# Shaping a minibinder against a glutamine amidotransferase

The target is a glutamine amidotransferase from Eubacteriales, possibly just one domain of it. Its site combines a helical face with a strand and the loops nearby. The binder, 67 residues long, meets it mainly through its second helix and third strand.

Target sequence: MKKIIYLYILESMAEWEVGYILQAISMESMLKKQNREFVIKTVGTSKNPIQTIGGLTITPDCLLDEMDEYNMVALLLPGAESWNSEENNQILEKALSYIDNGILVGAICGATLALADLKV

Starting binder: MDLFERLRAAGFSELIALIATANLQSYIAADPDLTVTEELDPDRRRYRFQVTDTAGETRDFEIIERR

Structure prediction before any mutation:
């Protein structure tokens, strides 16, 4: 059974940080000749694509309410210029709940500040 | 000892060690002169680092898993 690492995508995210993580996870599986233990899926607040800082256009794999929380092992919150938008509050609230339920949450740059503001 | 091995030796899960190492490597690859400050709390399953460039600009990373 595959374990899912969700990457939250949002406008003006720093997508290059994801590339290194994707490489690390994918190379580990291929080099060890194991079944891919982890799969990365993207999640967003709408079906509309977002634009990254590096100039990529990314359409999310699913919406927040479509995430497979049973198979989820991690949620990654990338750096982005748009974290101040209120649409991001829902994923931040979910992140706090996931931490309480033993799901790994990773946060980069501005995501660390956004997450800290909700830790009460 | 590299970061992955240090985190595993400190009791962090393989997933934490993999993700944290990959993110730090992305910053080092872009600027090998970065100063790295880290904070390890294996009891709370929390790892964070901050990298600082020579101009004083910082980037943060945090990864958390509750027992």
């Amino acid at each position: 059974m595959k374990k899912i690492i969700y990457l939250y995508i949002l406008e003006s995210m720093a997508e290059w940080e994801v590339g290194y993580i994707l490489q690390a996870i994918s190379m580990e599986s291929m080099l060890k000749k194991q079944n891919r233990e982890f799969v990365i899926k993207t999640v967003g607040t709408s079906k509309n694509p977002i634009q990254t800082i590096g100039g990529l256009t990314i359409t999310p794999d699913c919406l927040l309410d479509e995430m497979d929380e049973y198979n989820m092992v991690a949620l990654l919150l990338p750096g982005a210029e748009s974290w101040n938008s209120e649409e991001n509050n829902q994923i931040l609230e979910k992140a706090l709940s996931y931490i309480d339920n033993g799901i790994l949450v990773g946060a980069i740059c501005g995501a660390t500040l956004a997450l800290a503001d909700l830790k009460v | 000892m590299d970061l992955f091995e240090r985190l595993r030796a400190a009791g962090f899960s393989e997933l934490i060690a993999l993700i944290a190492t990959a993110n730090l490597q992305s910053y080092i690859a872009a600027d090998p002169d970065l100063t790295v400050t880290e904070e390890l709390d294996p009891d709370r399953r929390r790892y964070r680092f901050q990298v600082t460039d020579t101009a004083g600009e910082t980037r943060d990373f945090e990864i958390i898993e509750r027992r």

All structures and outcomes here come from computation, not from experiment. Each step edits the binder and is compared with the best design so far.

## The middle of the binder's helix

What does S26Q do, given that the serine rests against target Y20? The predicted effect is positive, and the edit is kept. Glutamine lies against target E17 and Y20 and hydrogen-bonds to the backbone of W16 and Y20. Its extra length probably brings those polar groups within reach.

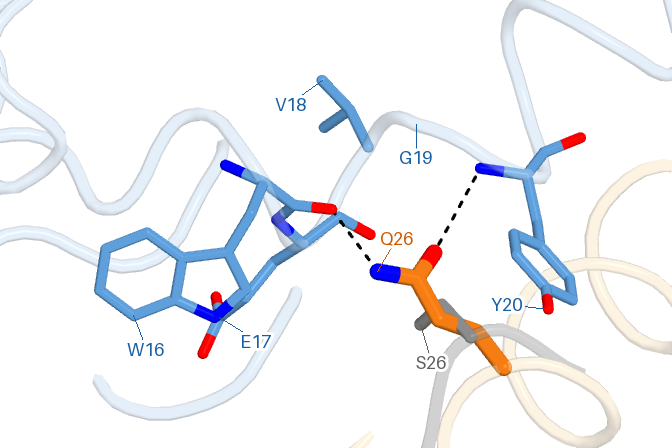
S26Q near target W16, E17 and Y20, with the old side chain gray, the new one orange and target residues blue. The close-ups each come from a single predicted structure, whose polar contacts are dashed; the text counts only contacts that most of the models share.

What about N23A, where the asparagine touches target I21 and hydrogen-bonds to the backbone of E17? The modelled interaction gets stronger, so A23 stays. Alanine retains the I21 contact, while binder Y27 regains a hydrogen bond to target E17. A small nonpolar side chain may let the helix sit more comfortably.

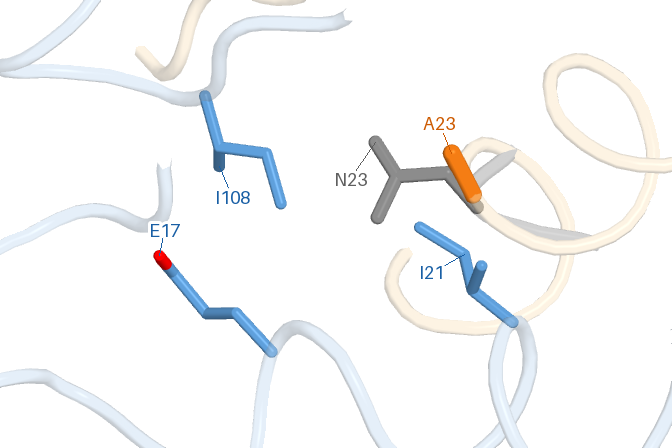
N23A beside target E17, I21 and I108.

## The paired strands and the helix beside them

Binder E62 forms a salt bridge with target K119 and a backbone hydrogen bond with A107, and binder E65 touches target L104. How do E62V and E65Q fare together? They come out ahead in the prediction and are both carried forward. V62 keeps the backbone bond and packs against target A107 and T112, while Q65 adds a hydrogen bond to the backbone of target G102. Valine suits strands, which may help, but either edit could be responsible.

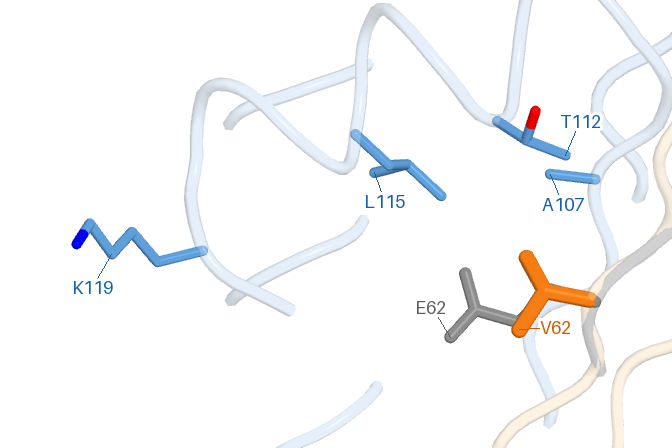
E62V among target A107, T112, L115 and K119.

Binder Q25 leans on target Y20, and binder Y27 hydrogen-bonds to target E17. What follows from Q25L with Y27F? The prediction hardly moves, and neither is adopted. Leucine still meets Y20, and phenylalanine trades the hydrogen bond for contact with target I108 and C109, perhaps an even exchange.

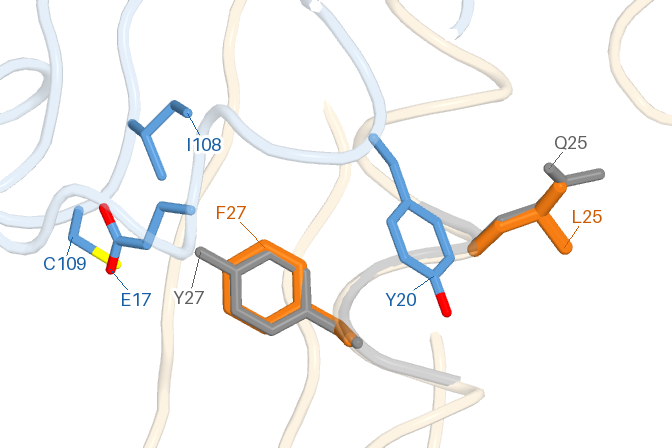
Y27F and Q25L with target E17, Y20, I108 and C109.

How does A23Y change things where alanine touches target I21? The predicted effect is strongly negative, so alanine remains. Tyrosine reaches target E17, I21 and I108, but binder I19 loses target L76, binder A22 loses I21, and binder Q26 loses its bond to W16. The ring probably wedges the helix away.

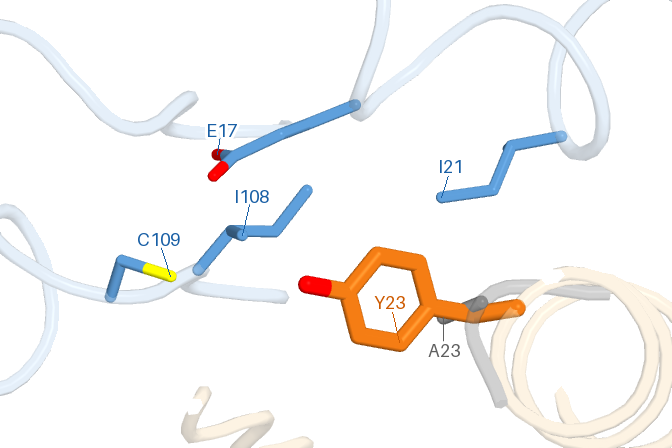
A23Y near target E17, I21, I108 and C109.

## The start of the helix

Binder L18 lies against target A24 and E28. What happens with L18T? The prediction is about level, and leucine stays. Threonine holds only A24, and the salt bridge from binder E14 to target K32 disappears, though binder R46 gains a hydrogen bond to the backbone of target V120. These changes may offset each other.

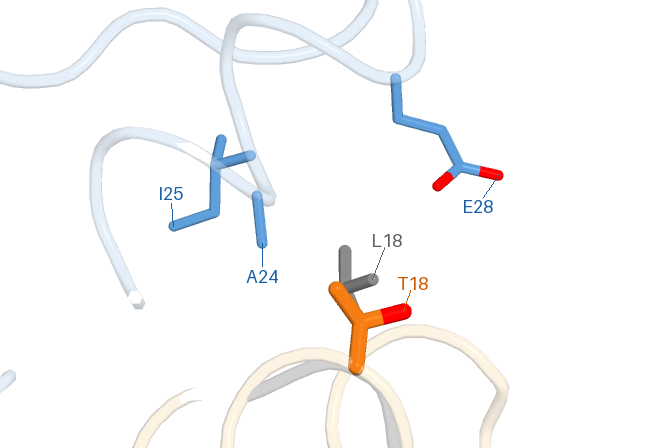
L18T facing target A24, I25 and E28.

And L18G, at that same contact with target A24 and E28? It comes out behind in the prediction and is dropped. Glycine makes no lasting contact with the target, and its flexibility may also loosen the helix.

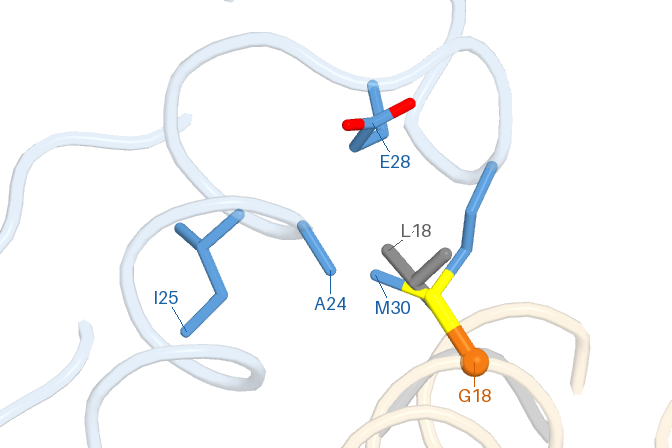
L18G near target A24, I25 and E28.

Binder I16 touches target L104, so what does I16A bring? The modelled interaction strengthens, and the edit joins the design. Alanine still reaches L104, and binder R46 picks up the backbone of target V120, although binder Y27 and Q65 lose their hydrogen bonds to the target. The contacts do not clearly explain the gain.

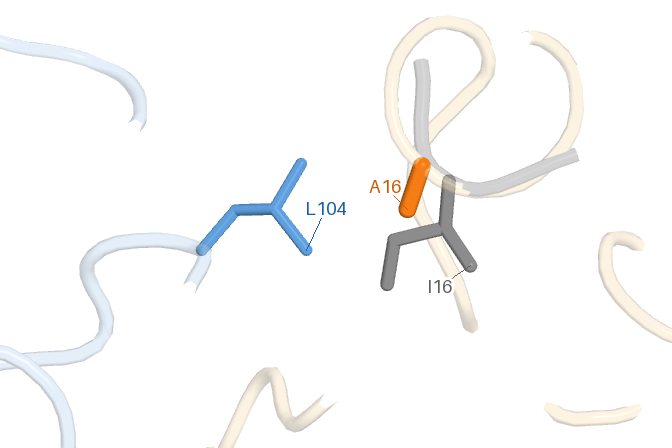
I16A beside target L104.

## The binder's sheet and its neighboring helix

Binder T52, on the second strand, has no steady contact with the target. What is the effect of T52V? The prediction is essentially unchanged, and the edit is left out. Valine has a similar shape and likewise stays clear of the target.

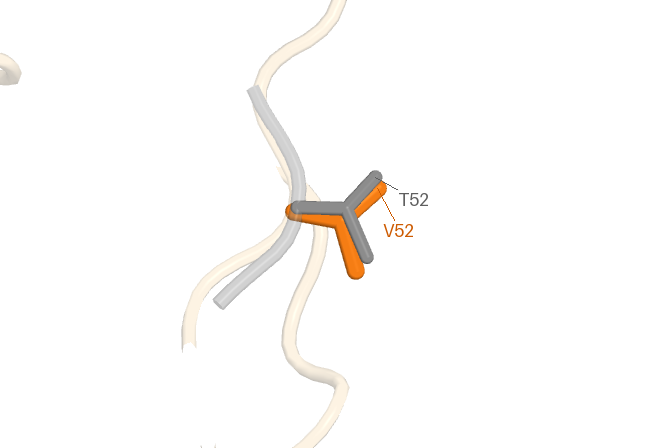
T52V, with no target residue close enough to draw.

Binder F61 packs against target I108, and binder I63 against target L104. What do F61N and I63T do? The modelled interaction gets much weaker, and both are discarded. N61 hydrogen-bonds to target T112 and the backbone of C109, and T63 to the backbone of A107, but both hydrophobic contacts vanish, as does the backbone pairing of binder D60 with C109. The new bonds seem a poor substitute for that packing.

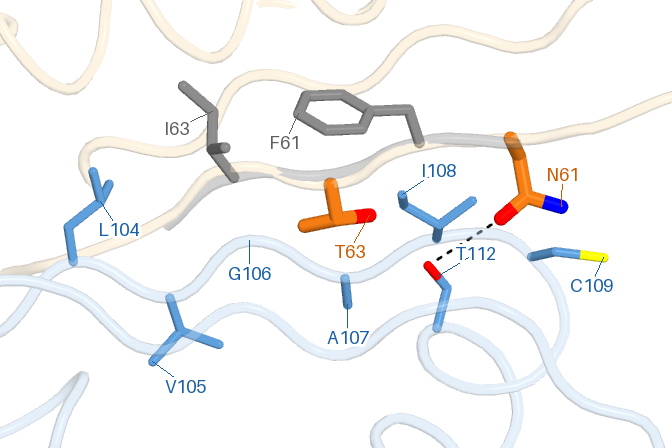
F61N and I63T along target L104 to C109, with T112 nearby.

What if those same partners of target I108 and L104 are changed by F61Y and I63E? The prediction shows no real difference, so the earlier pair stays. Y61 covers target G106, A107 and I108, and E63 still touches L104. Keeping a ring and a side chain long enough to reach L104 probably preserves the fit.

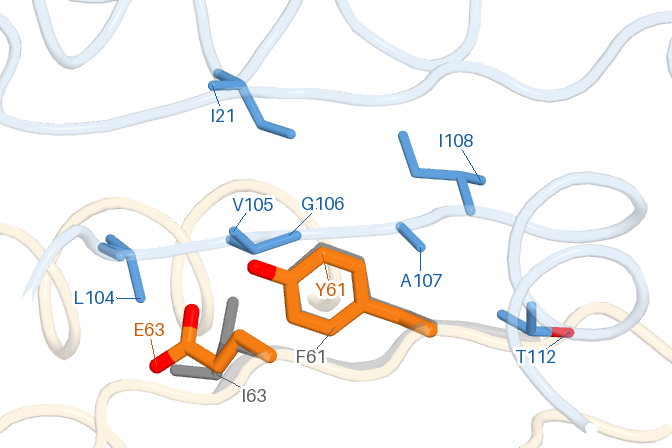
F61Y and I63E near target I21, L104, G106, A107 and I108.

Binder L15 nestles against target I5, F38 and L104, while binder D60 pairs with the backbone of target C109 and touches T112. How do L15M and D60H perform? The predicted effect is negative, and neither is kept. Histidine retains the aspartate's contacts, and methionine swaps L104 for target I25. That swap may be the cost, though the edits are not tried separately.

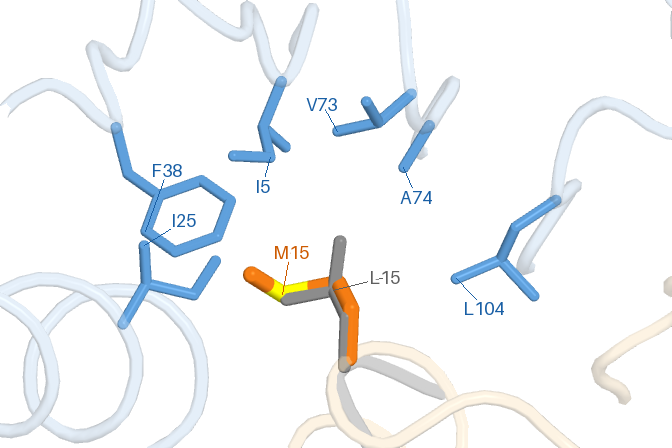
L15M among target I5, I25, F38 and L104.

Binder A22 sits against target Y20 and I21, and binder I63 against target L104. What comes of A22D with I63T? The pair falls far behind in the prediction and is set aside. D22 gives up I21 for target A24, and T63 only grazes L104. Placing a charge against a nonpolar surface is probably costly, but I63T features in both this large drop and the one with F61N, so it may contribute.

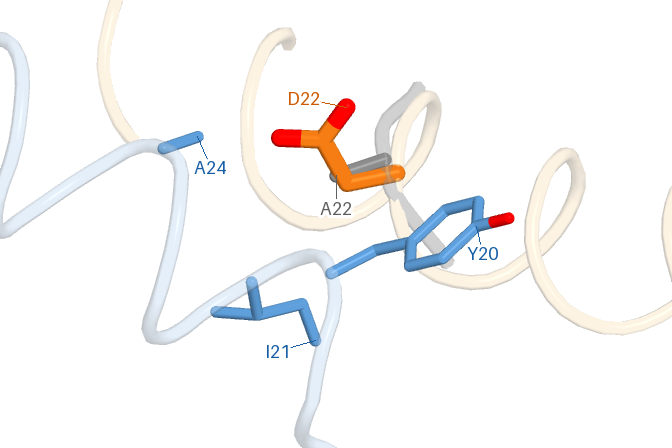
A22D facing target Y20, I21 and A24.

## The rim of the interface

What does T58V do at a binder position with no regular target contact? The predicted effect is neutral, and threonine remains. Valine finds no partner either, which probably explains the result.

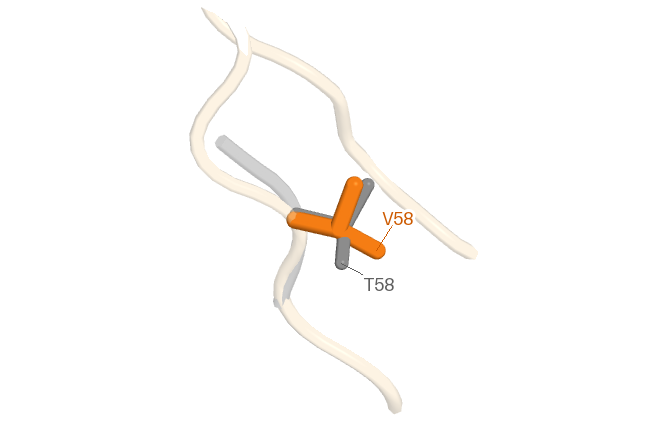
T58V, with no target residue near enough to show.

With binder L18 on target A24 and E28, and binder Q25 on target Y20, how do L18F and Q25E turn out? The modelled interaction weakens, so they are not adopted. Phenylalanine keeps both of leucine's partners, whereas glutamate scarcely reaches Y20. The fading Y20 contact is a plausible cause, though the ring may also play a part.

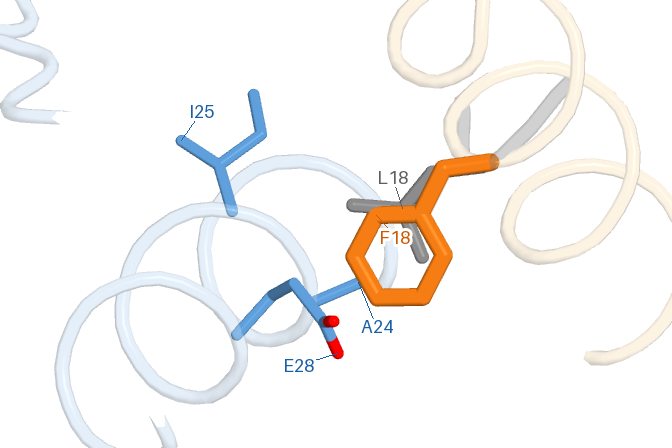
L18F against target A24, I25 and E28.

What about L18Y, again at target A24 and E28, combined with R59K, where arginine touches target C109? The prediction is about even, and the best design so far stands. Tyrosine contacts only E28, and lysine keeps C109. Position 18 appears to accept quite different side chains.

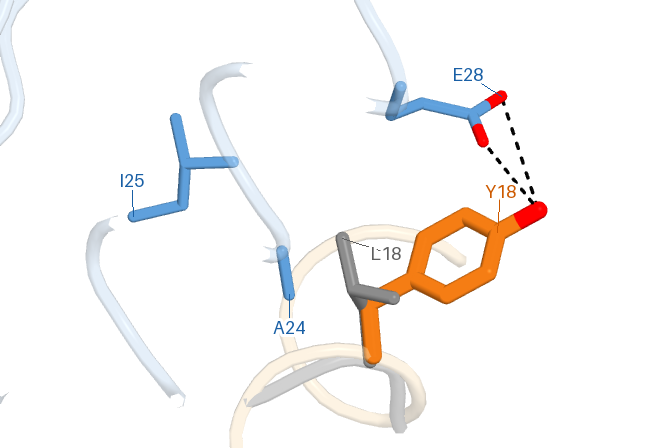
L18Y near target A24, I25 and E28.

Binder R59 touches target C109, and binder V62 packs against target A107 and T112. What do R59F and V62Y produce? They come out behind in the prediction and are dropped. Both retain their contacts, and Y62 also reaches target L115, but binder A29 loses target Y20 and binder D60 loses T112. The added rings may shift the binder.

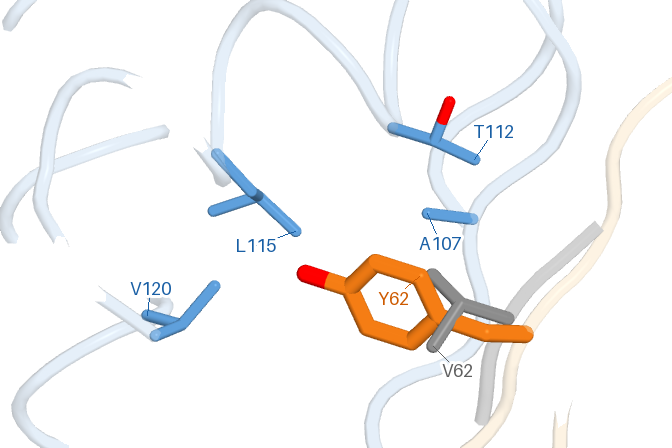
V62Y among target A107, T112, L115 and V120.

## What the target wants from a binder

The best design overall carries I16A, N23A, S26Q, E62V and E65Q. It comes out far ahead of the start in the prediction, with a confidently modelled interface.

Final binder: MDLFERLRAAGFSELAALIATAALQQYIAADPDLTVTEELDPDRRRYRFQVTDTAGETRDFVIIQRR

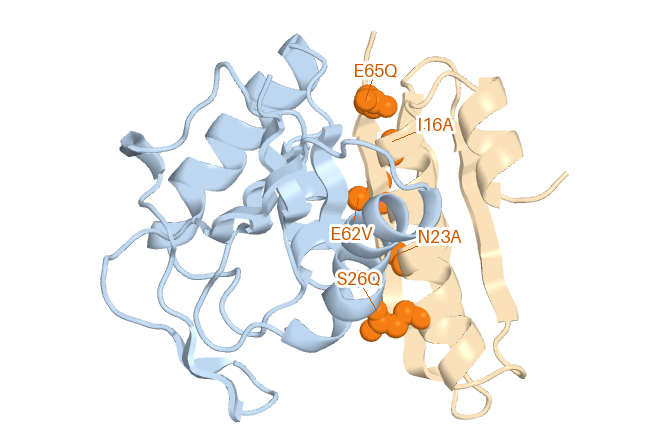
The final complex, with the target pale blue, the binder pale orange and side chains that differ from the start as orange spheres.

The predictions favor a closely seated helix beside a paired strand. On the helix, binder L15 and I19 supply nonpolar bulk for target I5, F38, L104, I21 and L76. Alanine suits binder positions 16, 22 and 23, and glutamine at 26 reaches the backbone of target W16 and Y20. Position 18 is more tolerant, provided it has a side chain.

On the strand, binder positions 60, 62 and 64 pair with the backbone of target C109, A107 and V105. The favored designs have a ring at 61 for target I108, a side chain at 63 that reaches target L104, and valine at 62 together with glutamine at 65.

The predictions argue against tyrosine at 23 and glycine at 18. From paired edits, they also caution against aspartate at 22, short polar residues at 61 and 63, and rings at both 59 and 62. Extra contacts at one residue can come at the expense of its neighbors' fit.